Shaping a minibinder against an actinomycete sigma-E factor

The target was RNA polymerase sigma-E factor from Actinomycetes, possibly just one domain of it: MKEQGRESFEQWARTRQQALVRTAYLVTGDFHRAEDLVQEALVTVATRWDVLRDGNPDAWVRTVVYRGNVSWWRKHRREVTRAETPERPERPGGAGTPDGQAAALVRGGLADALLLLTQKQRAVLMLRFAEDLSVAEAADVLGVSTGTVKKQTSVALARLREVAPELRDLLEEVR

The starting binder was a 74-residue miniprotein: MNEREKRAVDRIKNAKPGESFVFGELIYRRYKDYSTIYDRDIGRERKAPATADGKLKMILYLAMSIAWKRRLAQ

Structure prediction before any mutation:
């Protein structure tokens, strides 16, 4: 019986790192924070690899990444509230102004429409629909109440209807 | 502009059972009452019912994949 026949942590991590960073990017909206979260999560998995290798390390690491983002999100939300409202959301698309947002909408297609959403709007849509999390699960990841997730989802869908007109018919059926 | 993206969205909205297409690393397939996206970048399959909610899930997954690929191209 030898450990050489089992998937090593390094092999598992190498094949999952891109997916983990992409998942973390979905929830943070920030590549550097996504890399930091994944590094911290991988350290956690590495220290527990002998236990996790025979279980479900993919589910475990996703939970660690989401839990790490909850901590980051609560720090960021507190700082934004203290610092006032002017930049509370991430600026969409780099256009920066309402006029720039409208111009980006007309030109950009669906992926650019997502960049016109605020970080919170994009995160809640990605968690609820792309990751298929429940309201309660998304609330845990975002560090807010379920009522807040429901409200943010409604606001995000309304904004998506405005910035992604190709989805308007579909979004009317969802609501 | 992104006509390729618009066509992919339209295909998800209007797909009939038996239809499939490839968009980058994503393989979309429509079955009778549901659809799937196999994501070759992460080796995972997503499944959603053929309802408005399910179609929205698939379209947002496509959008996320596009946004991620654009970030990598920077």
């Amino acid at each position: 019986m030898k450990e050489q026949g089992r998937e090593s942590f390094e092999q598992w991590a190498r094949t999952r790192q891109q997916a983990l960073v992409r998942t973390a990017y979905l929830v943070t909206g920030d590549f550097h924070r996504a890399e930091d979260l994944v590094q911290e999560a991988l350290v956690t998995v590495a220290t527990r690899w002998d236990v996790l290798r025979d279980g479900n390390p993919d589910a475990w690491v996703r939970t660690v990444v989401y839990r790490g983002n909850v901590s980051w999100w609560r720090k960021h939300r507190r700082e934004v509230t203290r610092a006032e409202t002017p930049e509370r959301p991430e600026r969409p698309g780099g256009a920066g102004t309402p006029d720039g947002q409208a111009a980006a909408l007309v030109r950009g297609g669906l992926a650019d429409a997502l960049l016109l959403l605020t970080q919170k709007q994009r995160a809640v849509l990605m968690l609820r629909f792309a990751e298929d999390l429940s309201v309660a699960e998304a609330a845990d990841v975002l560090g807010v109440s379920t009522g807040t997730v429901k409200k943010q989802t409604s606001v995000a869908l309304a904004r998506l209807r405005e910035v992604a007109p190709e989805l308007r018919d579909l979004l009317e059926e969802v609501r | 502009m992104n006509e390729r993206e618009k066509r992919a969205v339209d295909r998800i909205k209007n797909a009939k059972p038996g239809e499939s297409f490839v968009f980058g690393e994503l393989i979309y397939r429509r079955y009778k009452d549901y659809s799937t996206i196999y994501d070759r970048d992460i080796g995972r399959e997503r499944k959603a019912p053929a309802t408005a909610d399910g179609k929205l899930k698939m379209i947002l997954y496509l959008a996320m994949s596009i946004a991620w690929k654009r970030r990598l191209a920077q």

The site was mostly helical. The binder's second helix lay along a hydrophobic surface formed by target Leu26, Leu110, Leu114, Met126, Phe129, Leu167 and Leu171, and its far end reached target Tyr25 and Phe31. Charged target residues lined the edges, among them Arg22, Asp112, Glu131 and Asp132. All structures and outcomes here were predicted by computation, and none was checked at the bench. Each step applied a few swaps to the template, meaning the best design so far, and was compared with it.

1. The swaps p.Ile42Leu, p.Met64Glu and p.Ser65Tyr came out ahead in the prediction and became the template. On the second helix, Met64 had packed against target Arg22, Leu26 and Met126. Glu64 kept the Leu26 contact and hydrogen-bonded to target Thr23, although it sat near the like charge of target Glu131. Tyr65 and the loop residue Leu42 both packed on target Arg22, whose long side chain offers a nonpolar flank, while binder Tyr61 lost its hydrogen bond there. No single swap could be credited.

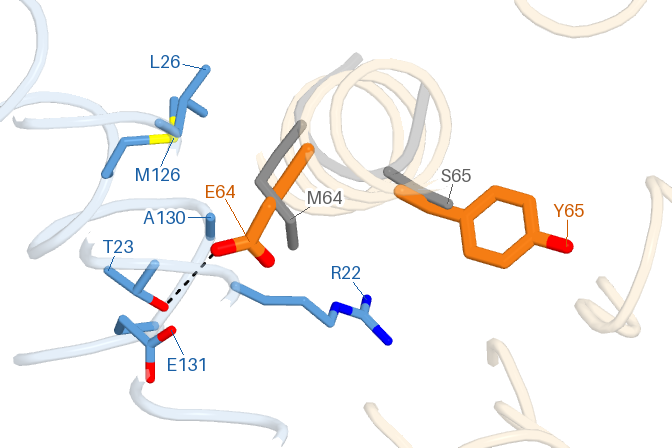
Swaps p.Met64Glu and p.Ser65Tyr near target Arg22, Thr23, Leu26 and Glu131, with old side chains gray, new ones orange and target residues blue. Dashes in these pictures mark polar contacts in a single prediction; some don't hold up in repeat predictions, and the text doesn't count them.

2. With p.Ala52Leu, p.Leu60Lys and p.Glu64Asp, the design fell far behind, and the template stayed. The binder could no longer be placed reliably. Leu60 had rested on target Leu114, Met126 and Phe129, so burying a lysine's charge there was a plausible cause, though the bulkier residue at 52 and shorter acid at 64 may have contributed.

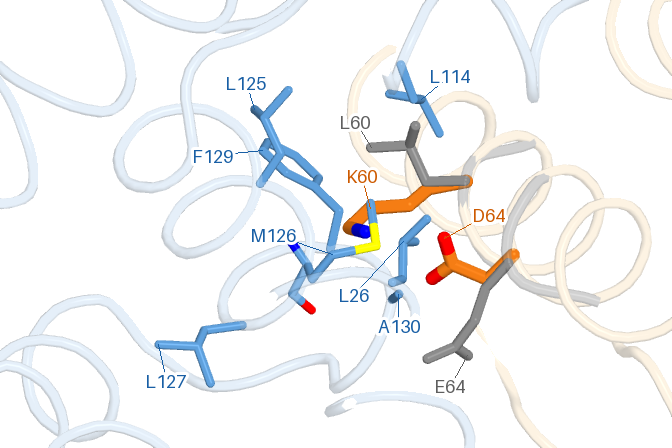
Swaps p.Leu60Lys and p.Glu64Asp laid onto the template's pose, beside target Leu26, Leu114, Met126 and Phe129.

3. Pairing p.Leu60Arg with p.Glu64Ile put the design far behind, and it was dropped. Again no dependable binding position emerged. Arginine brought a charge to the hydrophobic patch that Leu60 had covered, and isoleucine could not reproduce Glu64's side-chain hydrogen bond to target Thr23.

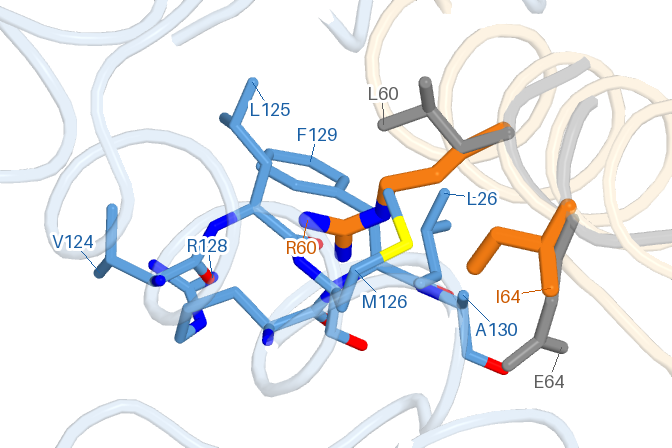
Swaps p.Leu60Arg and p.Glu64Ile laid onto the template's pose, beside target Leu26, Leu125, Met126 and Phe129.

4. The variant with p.Arg46Glu and p.Leu56Lys came out far behind and was discarded. Its placement on the target was uncertain. Leu56, one helical turn before Leu60, had nestled among target Phe129, Leu171 and Val174, poor company for a charge. On the fourth strand, Arg46 had bonded to the backbone of target Ala130 and touched Glu131, which could repel a glutamate. Either swap might have done the damage.

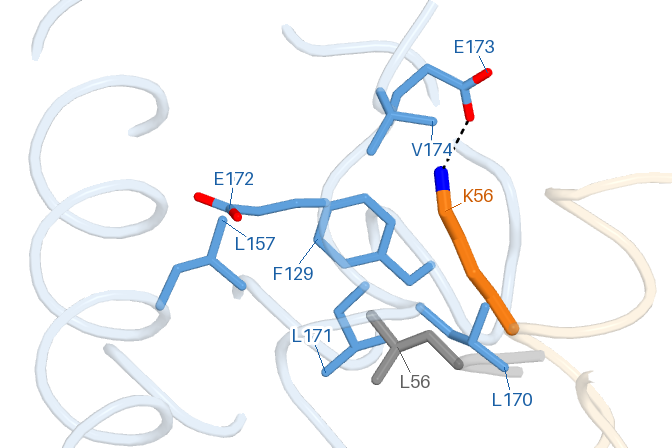
Swap p.Leu56Lys with target Phe129, Leu170, Leu171 and Val174.

5. After p.Asp53Met and p.Trp68Phe, the prediction was about level, so the template stood. Met53 exchanged a hydrogen bond to the backbone of target Arg175 for packing on Phe129 and Val174. Phe68 retained the tryptophan's contacts with target Val21, Arg22 and Phe31, trading Tyr25 for Gln18. A smaller aromatic ring seemed to serve, at least in this pairing.

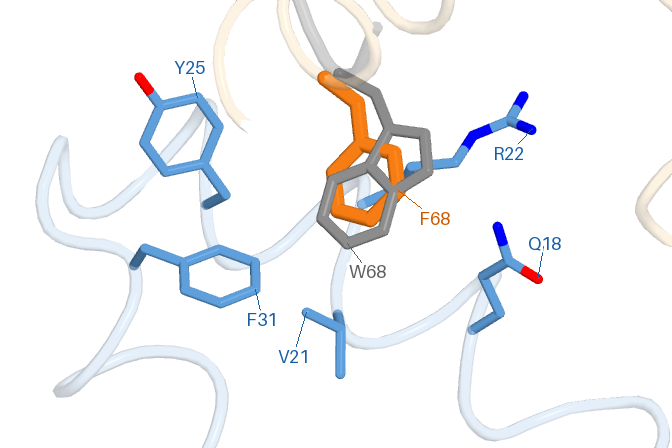
Swap p.Trp68Phe among target Gln18, Val21, Arg22, Tyr25 and Phe31.

6. Making p.Leu42Ile and p.Tyr61Arg left the design roughly even with the template, and neither was kept. Ile42 held target Ala19 but let go of Arg22. Tyr61 had only grazed the target, whereas Arg61 hydrogen-bonded to the backbone of target Phe129 and Ala130. Binder Arg46 meanwhile lost its own bond to Ala130, so one arginine may simply have taken over from another.

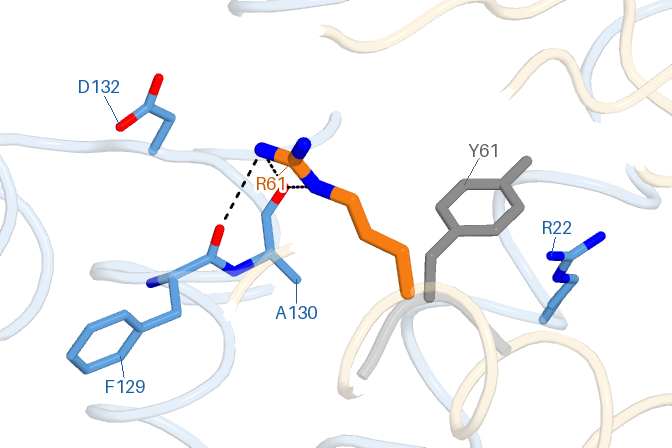
Swap p.Tyr61Arg near target Arg22, Phe129, Ala130 and Asp132.

7. The swaps p.Arg46Lys and p.Ala52Tyr came out neither ahead nor behind, leaving the template unchanged. Lys46 kept the bond to the backbone of target Ala130, added Phe129 and formed a salt bridge with Asp132. Tyr52 packed on target Leu170 and Glu173, where alanine had touched Glu173 and Val174. The new polar contacts brought no net gain, perhaps because water competes well at an interface's edge.

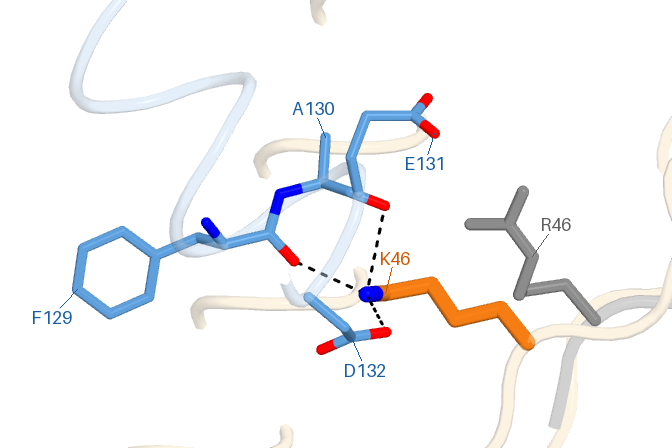
Swap p.Arg46Lys beside target Phe129, Ala130, Glu131 and Asp132.

8. Introducing p.Arg46Val and p.Lys57Val set the design behind, and it went no further. Val46 made no lasting contact with the target. Val57 still touched target Phe129 but forfeited the lysine's salt bridge to Asp132. The pair stripped positive charge from beside an acidic patch, and valine is also a poor helix former, either of which could explain the loss.

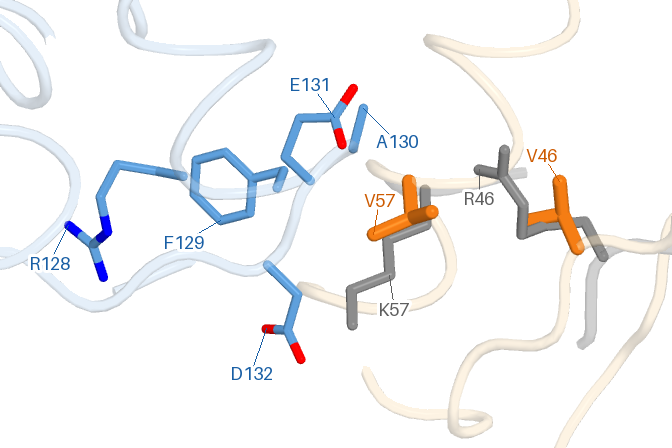
Swaps p.Lys57Val and p.Arg46Val near target Phe129, Ala130, Glu131 and Asp132.

9. The combination of p.Lys6Arg and p.Leu42Arg trailed the template and was set aside. On the first helix, a glancing contact with target Gly108 disappeared. Arg42 gained a hydrogen bond to target Thr23 but gave up Ala19 and brought its charge close to target Arg22. That repulsion seemed the likelier cost.

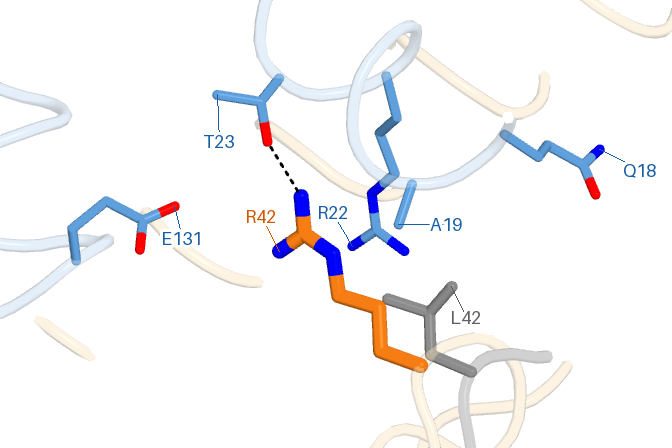
Swap p.Leu42Arg with target Gln18, Ala19, Arg22 and Thr23.

10. With p.Arg44Gln and p.Lys55Gln, the design came out far ahead in the prediction and became the new template. Arg44, on the fourth strand, had lacked a stable target contact, while Gln44 hydrogen-bonded to the backbone of target Thr15. Gln55 packed on target Leu170 just as lysine had. Elsewhere, binder Asp53 gained packing on target Phe129 and binder Ile59 on target Leu110, while binder Arg46 left Ala130 and approached target Arg62. Shedding positive charge may have let the binder settle better, but the contacts only partly explained so large a gain.

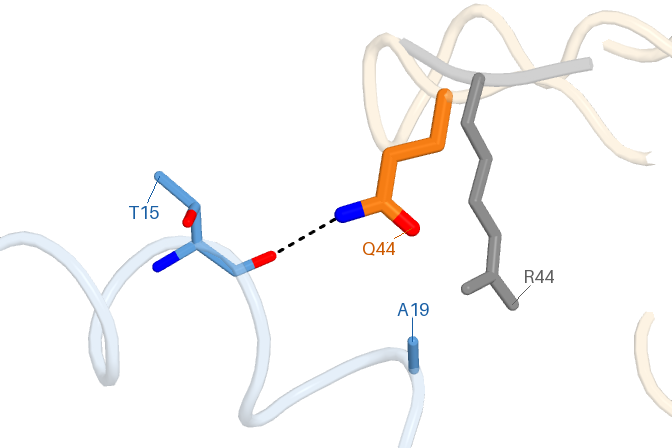
Swap p.Arg44Gln beside target Thr15 and Ala19.

11. The swaps p.Lys6Ile, p.Glu64Lys and p.Ala67Leu landed far behind and were rejected. Several new contacts looked attractive: Ile6 met target Gly109, Lys64 formed a salt bridge with target Glu131, and Leu67 left target Tyr25 for Ala111, Leu114 and Leu115. However, the hydrogen bond to target Thr23 was gone, as was binder Glu5's bond to the backbone of target Leu110. The added packing and charge pairing apparently did not compensate.

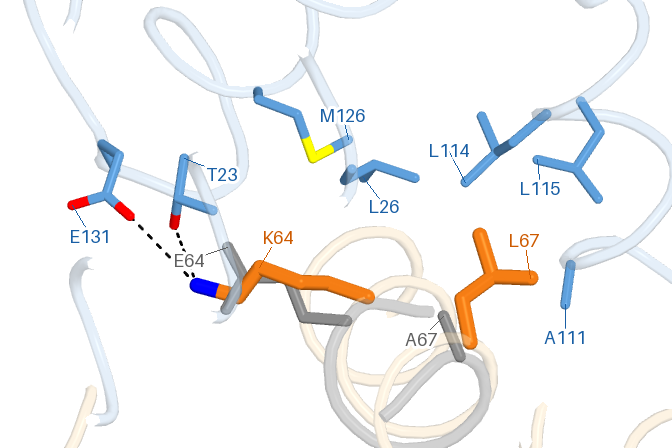
Swaps p.Glu64Lys and p.Ala67Leu among target Thr23, Leu26, Leu114, Leu115 and Glu131.

12. The prediction scarcely moved with p.Asn2Leu and p.Leu42Asn, and the template was retained. Position 2 only brushed the target around Gly108 with either side chain. Asn42 replaced packing on target Gln18, Ala19 and Arg22 with a hydrogen bond to Gln18, suggesting that this loop could accept a neutral polar residue.

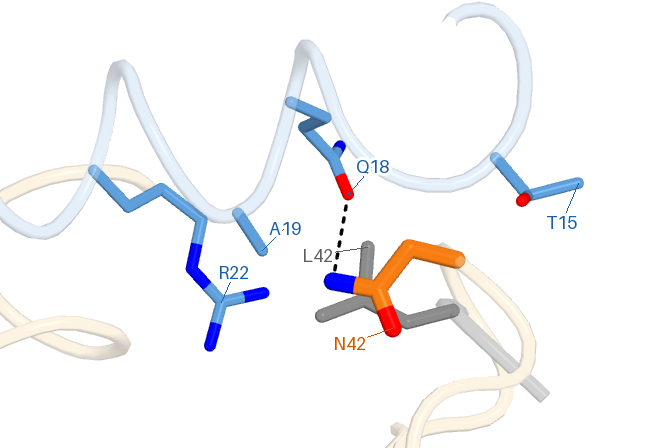
Swap p.Leu42Asn near target Thr15, Gln18, Ala19 and Arg22.

13. Together, p.Met1Leu and p.Leu60Gln came out far behind, so neither was carried forward. The model found no convincing way to seat the binder. Met1 had packed on target Leu110 and Glu166, and its replacement could have mattered. Still, glutamine at 60 echoed lysine and arginine, suggesting that even an uncharged polar group was unwelcome against target Leu114, Met126 and Phe129.

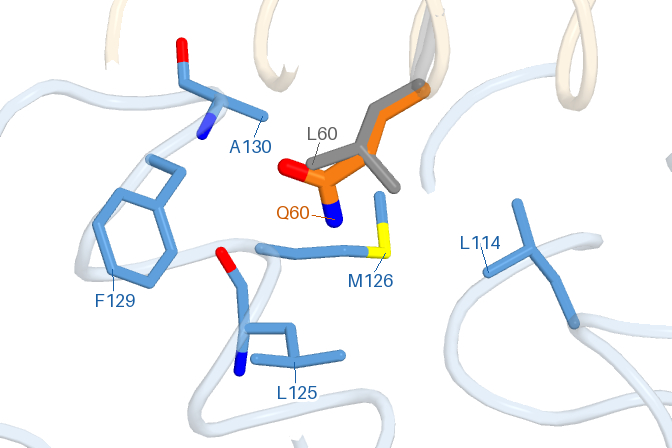
Swap p.Leu60Gln with target Leu114, Leu125, Met126 and Phe129.

14. Adding p.Gln55Phe and p.Glu64Tyr left the design far behind the template, which stayed. Phe55 kept the contact with target Leu170. Tyr64 abandoned target Thr23, extended its packing to Leu114 and Ala130, and bonded to the backbone of Arg122. Binder Gln44 also lost its bond to target Thr15. The large ring may have shifted the binder, despite touching more of the target.

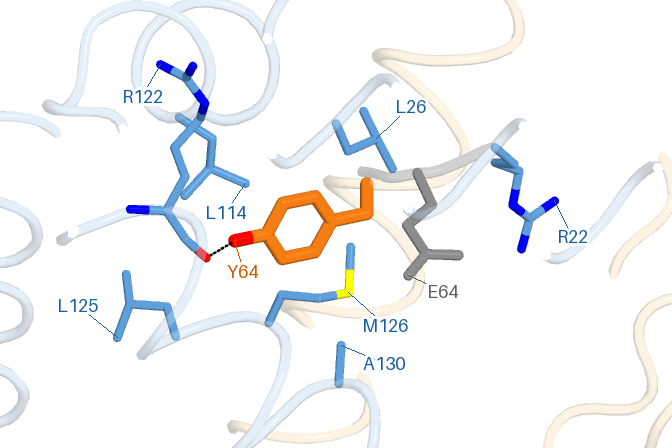
Swap p.Glu64Tyr among target Leu26, Leu114, Arg122, Met126 and Ala130.

15. The trio p.Glu5Asp, p.Gln55Arg and p.Ala63Met came out far behind and was not kept. The shorter Asp5 lost the hydrogen bond to the backbone of target Leu110. Arg55 still packed on target Leu170 but restored a positive charge. Met63 touched target Leu114 instead of Leu110, while binder Leu60 lost target Phe129 and binder Leu62 lost Leu110, as if the larger side chain had nudged the helix. A new salt bridge from binder Glu64 to target Arg22 did not rescue the design.

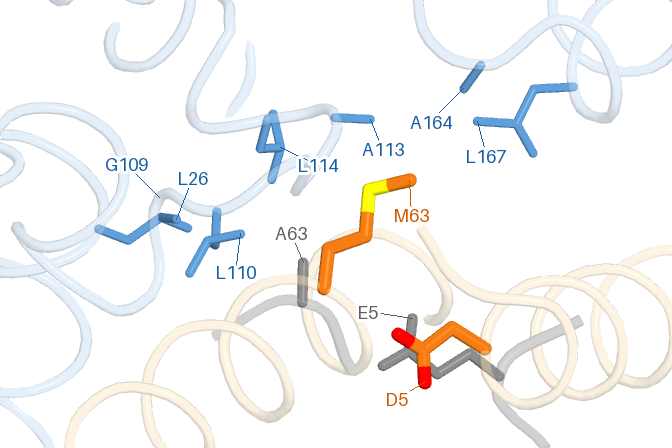
Swaps p.Ala63Met and p.Glu5Asp near target Gly109, Leu110, Leu114 and Leu167.

16. The swaps p.Arg46Asn and p.Tyr61Leu moved the design ahead in the prediction, making it the template. Neither new side chain held a persistent target contact. Asn46 removed a positive charge from near target Arg62, while Leu61 gave up a hydrogen bond that Tyr61 had by then regained with target Arg22. Binder Leu60 shifted from target Phe129 toward Leu125, and binder Glu64 from target Met126 toward Arg22. Relief of repulsion was a reasonable, though unproven, explanation.

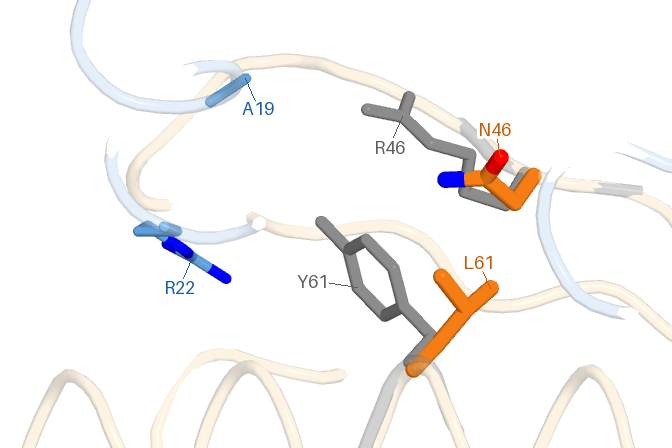
Swaps p.Arg46Asn and p.Tyr61Leu with target Ala19 and Arg22.

17. With p.Gln55Trp and p.Leu60His, the design came out behind, and the template held. Trp55 packed on target Leu170 without finding another partner. His60 stayed against target Leu114 and Leu125 but exchanged Met126 for Ala130. Its polar ring probably suited the hydrophobic patch less well than leucine.

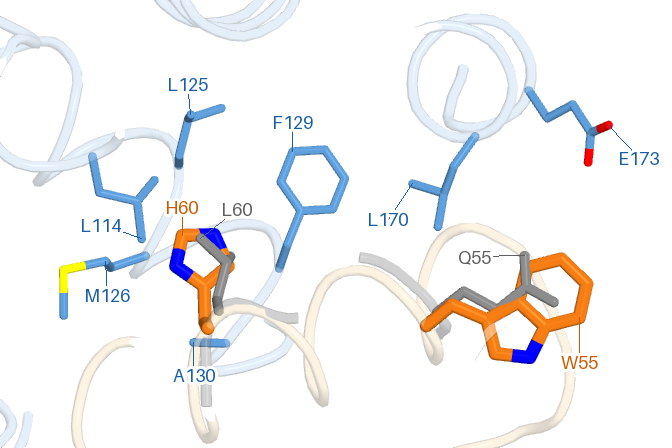
Swaps p.Leu60His and p.Gln55Trp with target Leu114, Leu125, Met126, Ala130 and Leu170.

18. The pair p.Leu60Trp and p.Glu64Asp fell far behind and was discarded. Trp60 kept the leucine's partners and spread to target Leu26 and Ala130. Asp64 formed a salt bridge with target Arg22 but lost glutamate's hydrogen bonds to Thr23, and binder Ala67 came off target Tyr25. Crowding at 60, insufficient reach at 64, or both could have been responsible.

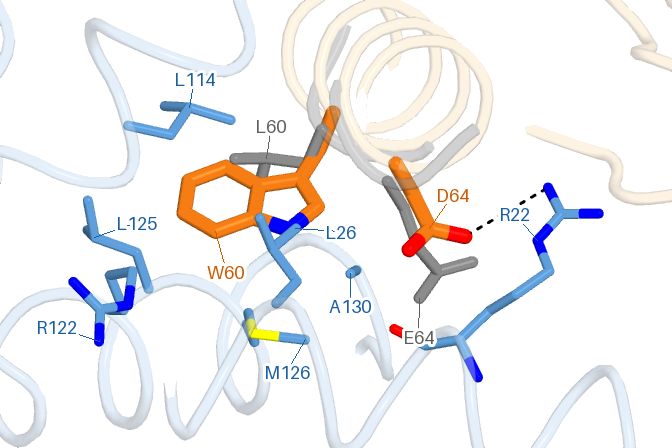
Swaps p.Leu60Trp and p.Glu64Asp among target Arg22, Leu26, Leu114, Leu125 and Met126.

The best design overall came from step 16 and carried p.Ile42Leu, p.Arg44Gln, p.Arg46Asn, p.Lys55Gln, p.Tyr61Leu, p.Met64Glu and p.Ser65Tyr. It came out far ahead of the start, with a confidently predicted interface.

Its sequence was: MNEREKRAVDRIKNAKPGESFVFGELIYRRYKDYSTIYDRDLGQENKAPATADGQLKMILLLAEYIAWKRRLAQ

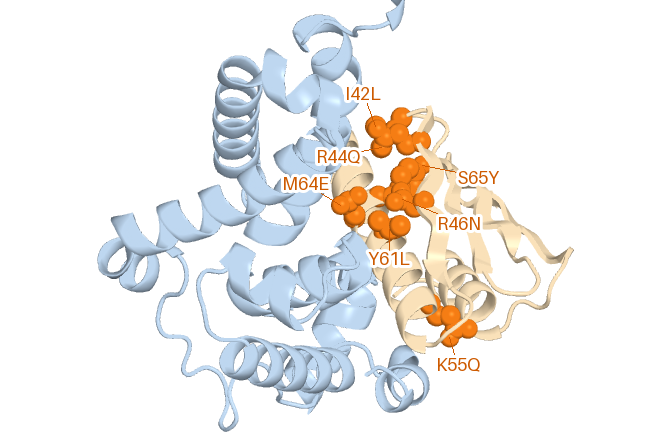
The final complex, with the target pale blue, the binder pale orange and side chains that differ from the start as orange spheres.

The predictions favored a binder whose second helix laid aliphatic side chains along the target's hydrophobic surface: Leu56 against target Phe129, Leu171 and Val174, Ile59 against Leu110 and Leu167, and Leu60 against Leu114, Leu125 and Met126. Small alanines at binder positions 63 and 67 and an aromatic ring at 68 completed that face. Glutamate was preferred at 64, where it could both pack on target Leu26 and hydrogen-bond to Thr23. At the edges, binder Asp39, Lys57 and Arg70 paired with target Arg22, Asp132 and Asp112, and binder Glu5 reached the backbone of target Leu110. The best design had neutral residues at 42, 44, 46 and 55.

The predictions argued against charge at binder position 56, polar or oversized side chains at 60, extra bulk at 63 and 67, replacing Glu64, and arginine at 42 beside target Arg22. Because swaps always came in groups, these preferences were inferences, best supported at 60 and 64, where varied replacements of leucine and glutamate all came out behind.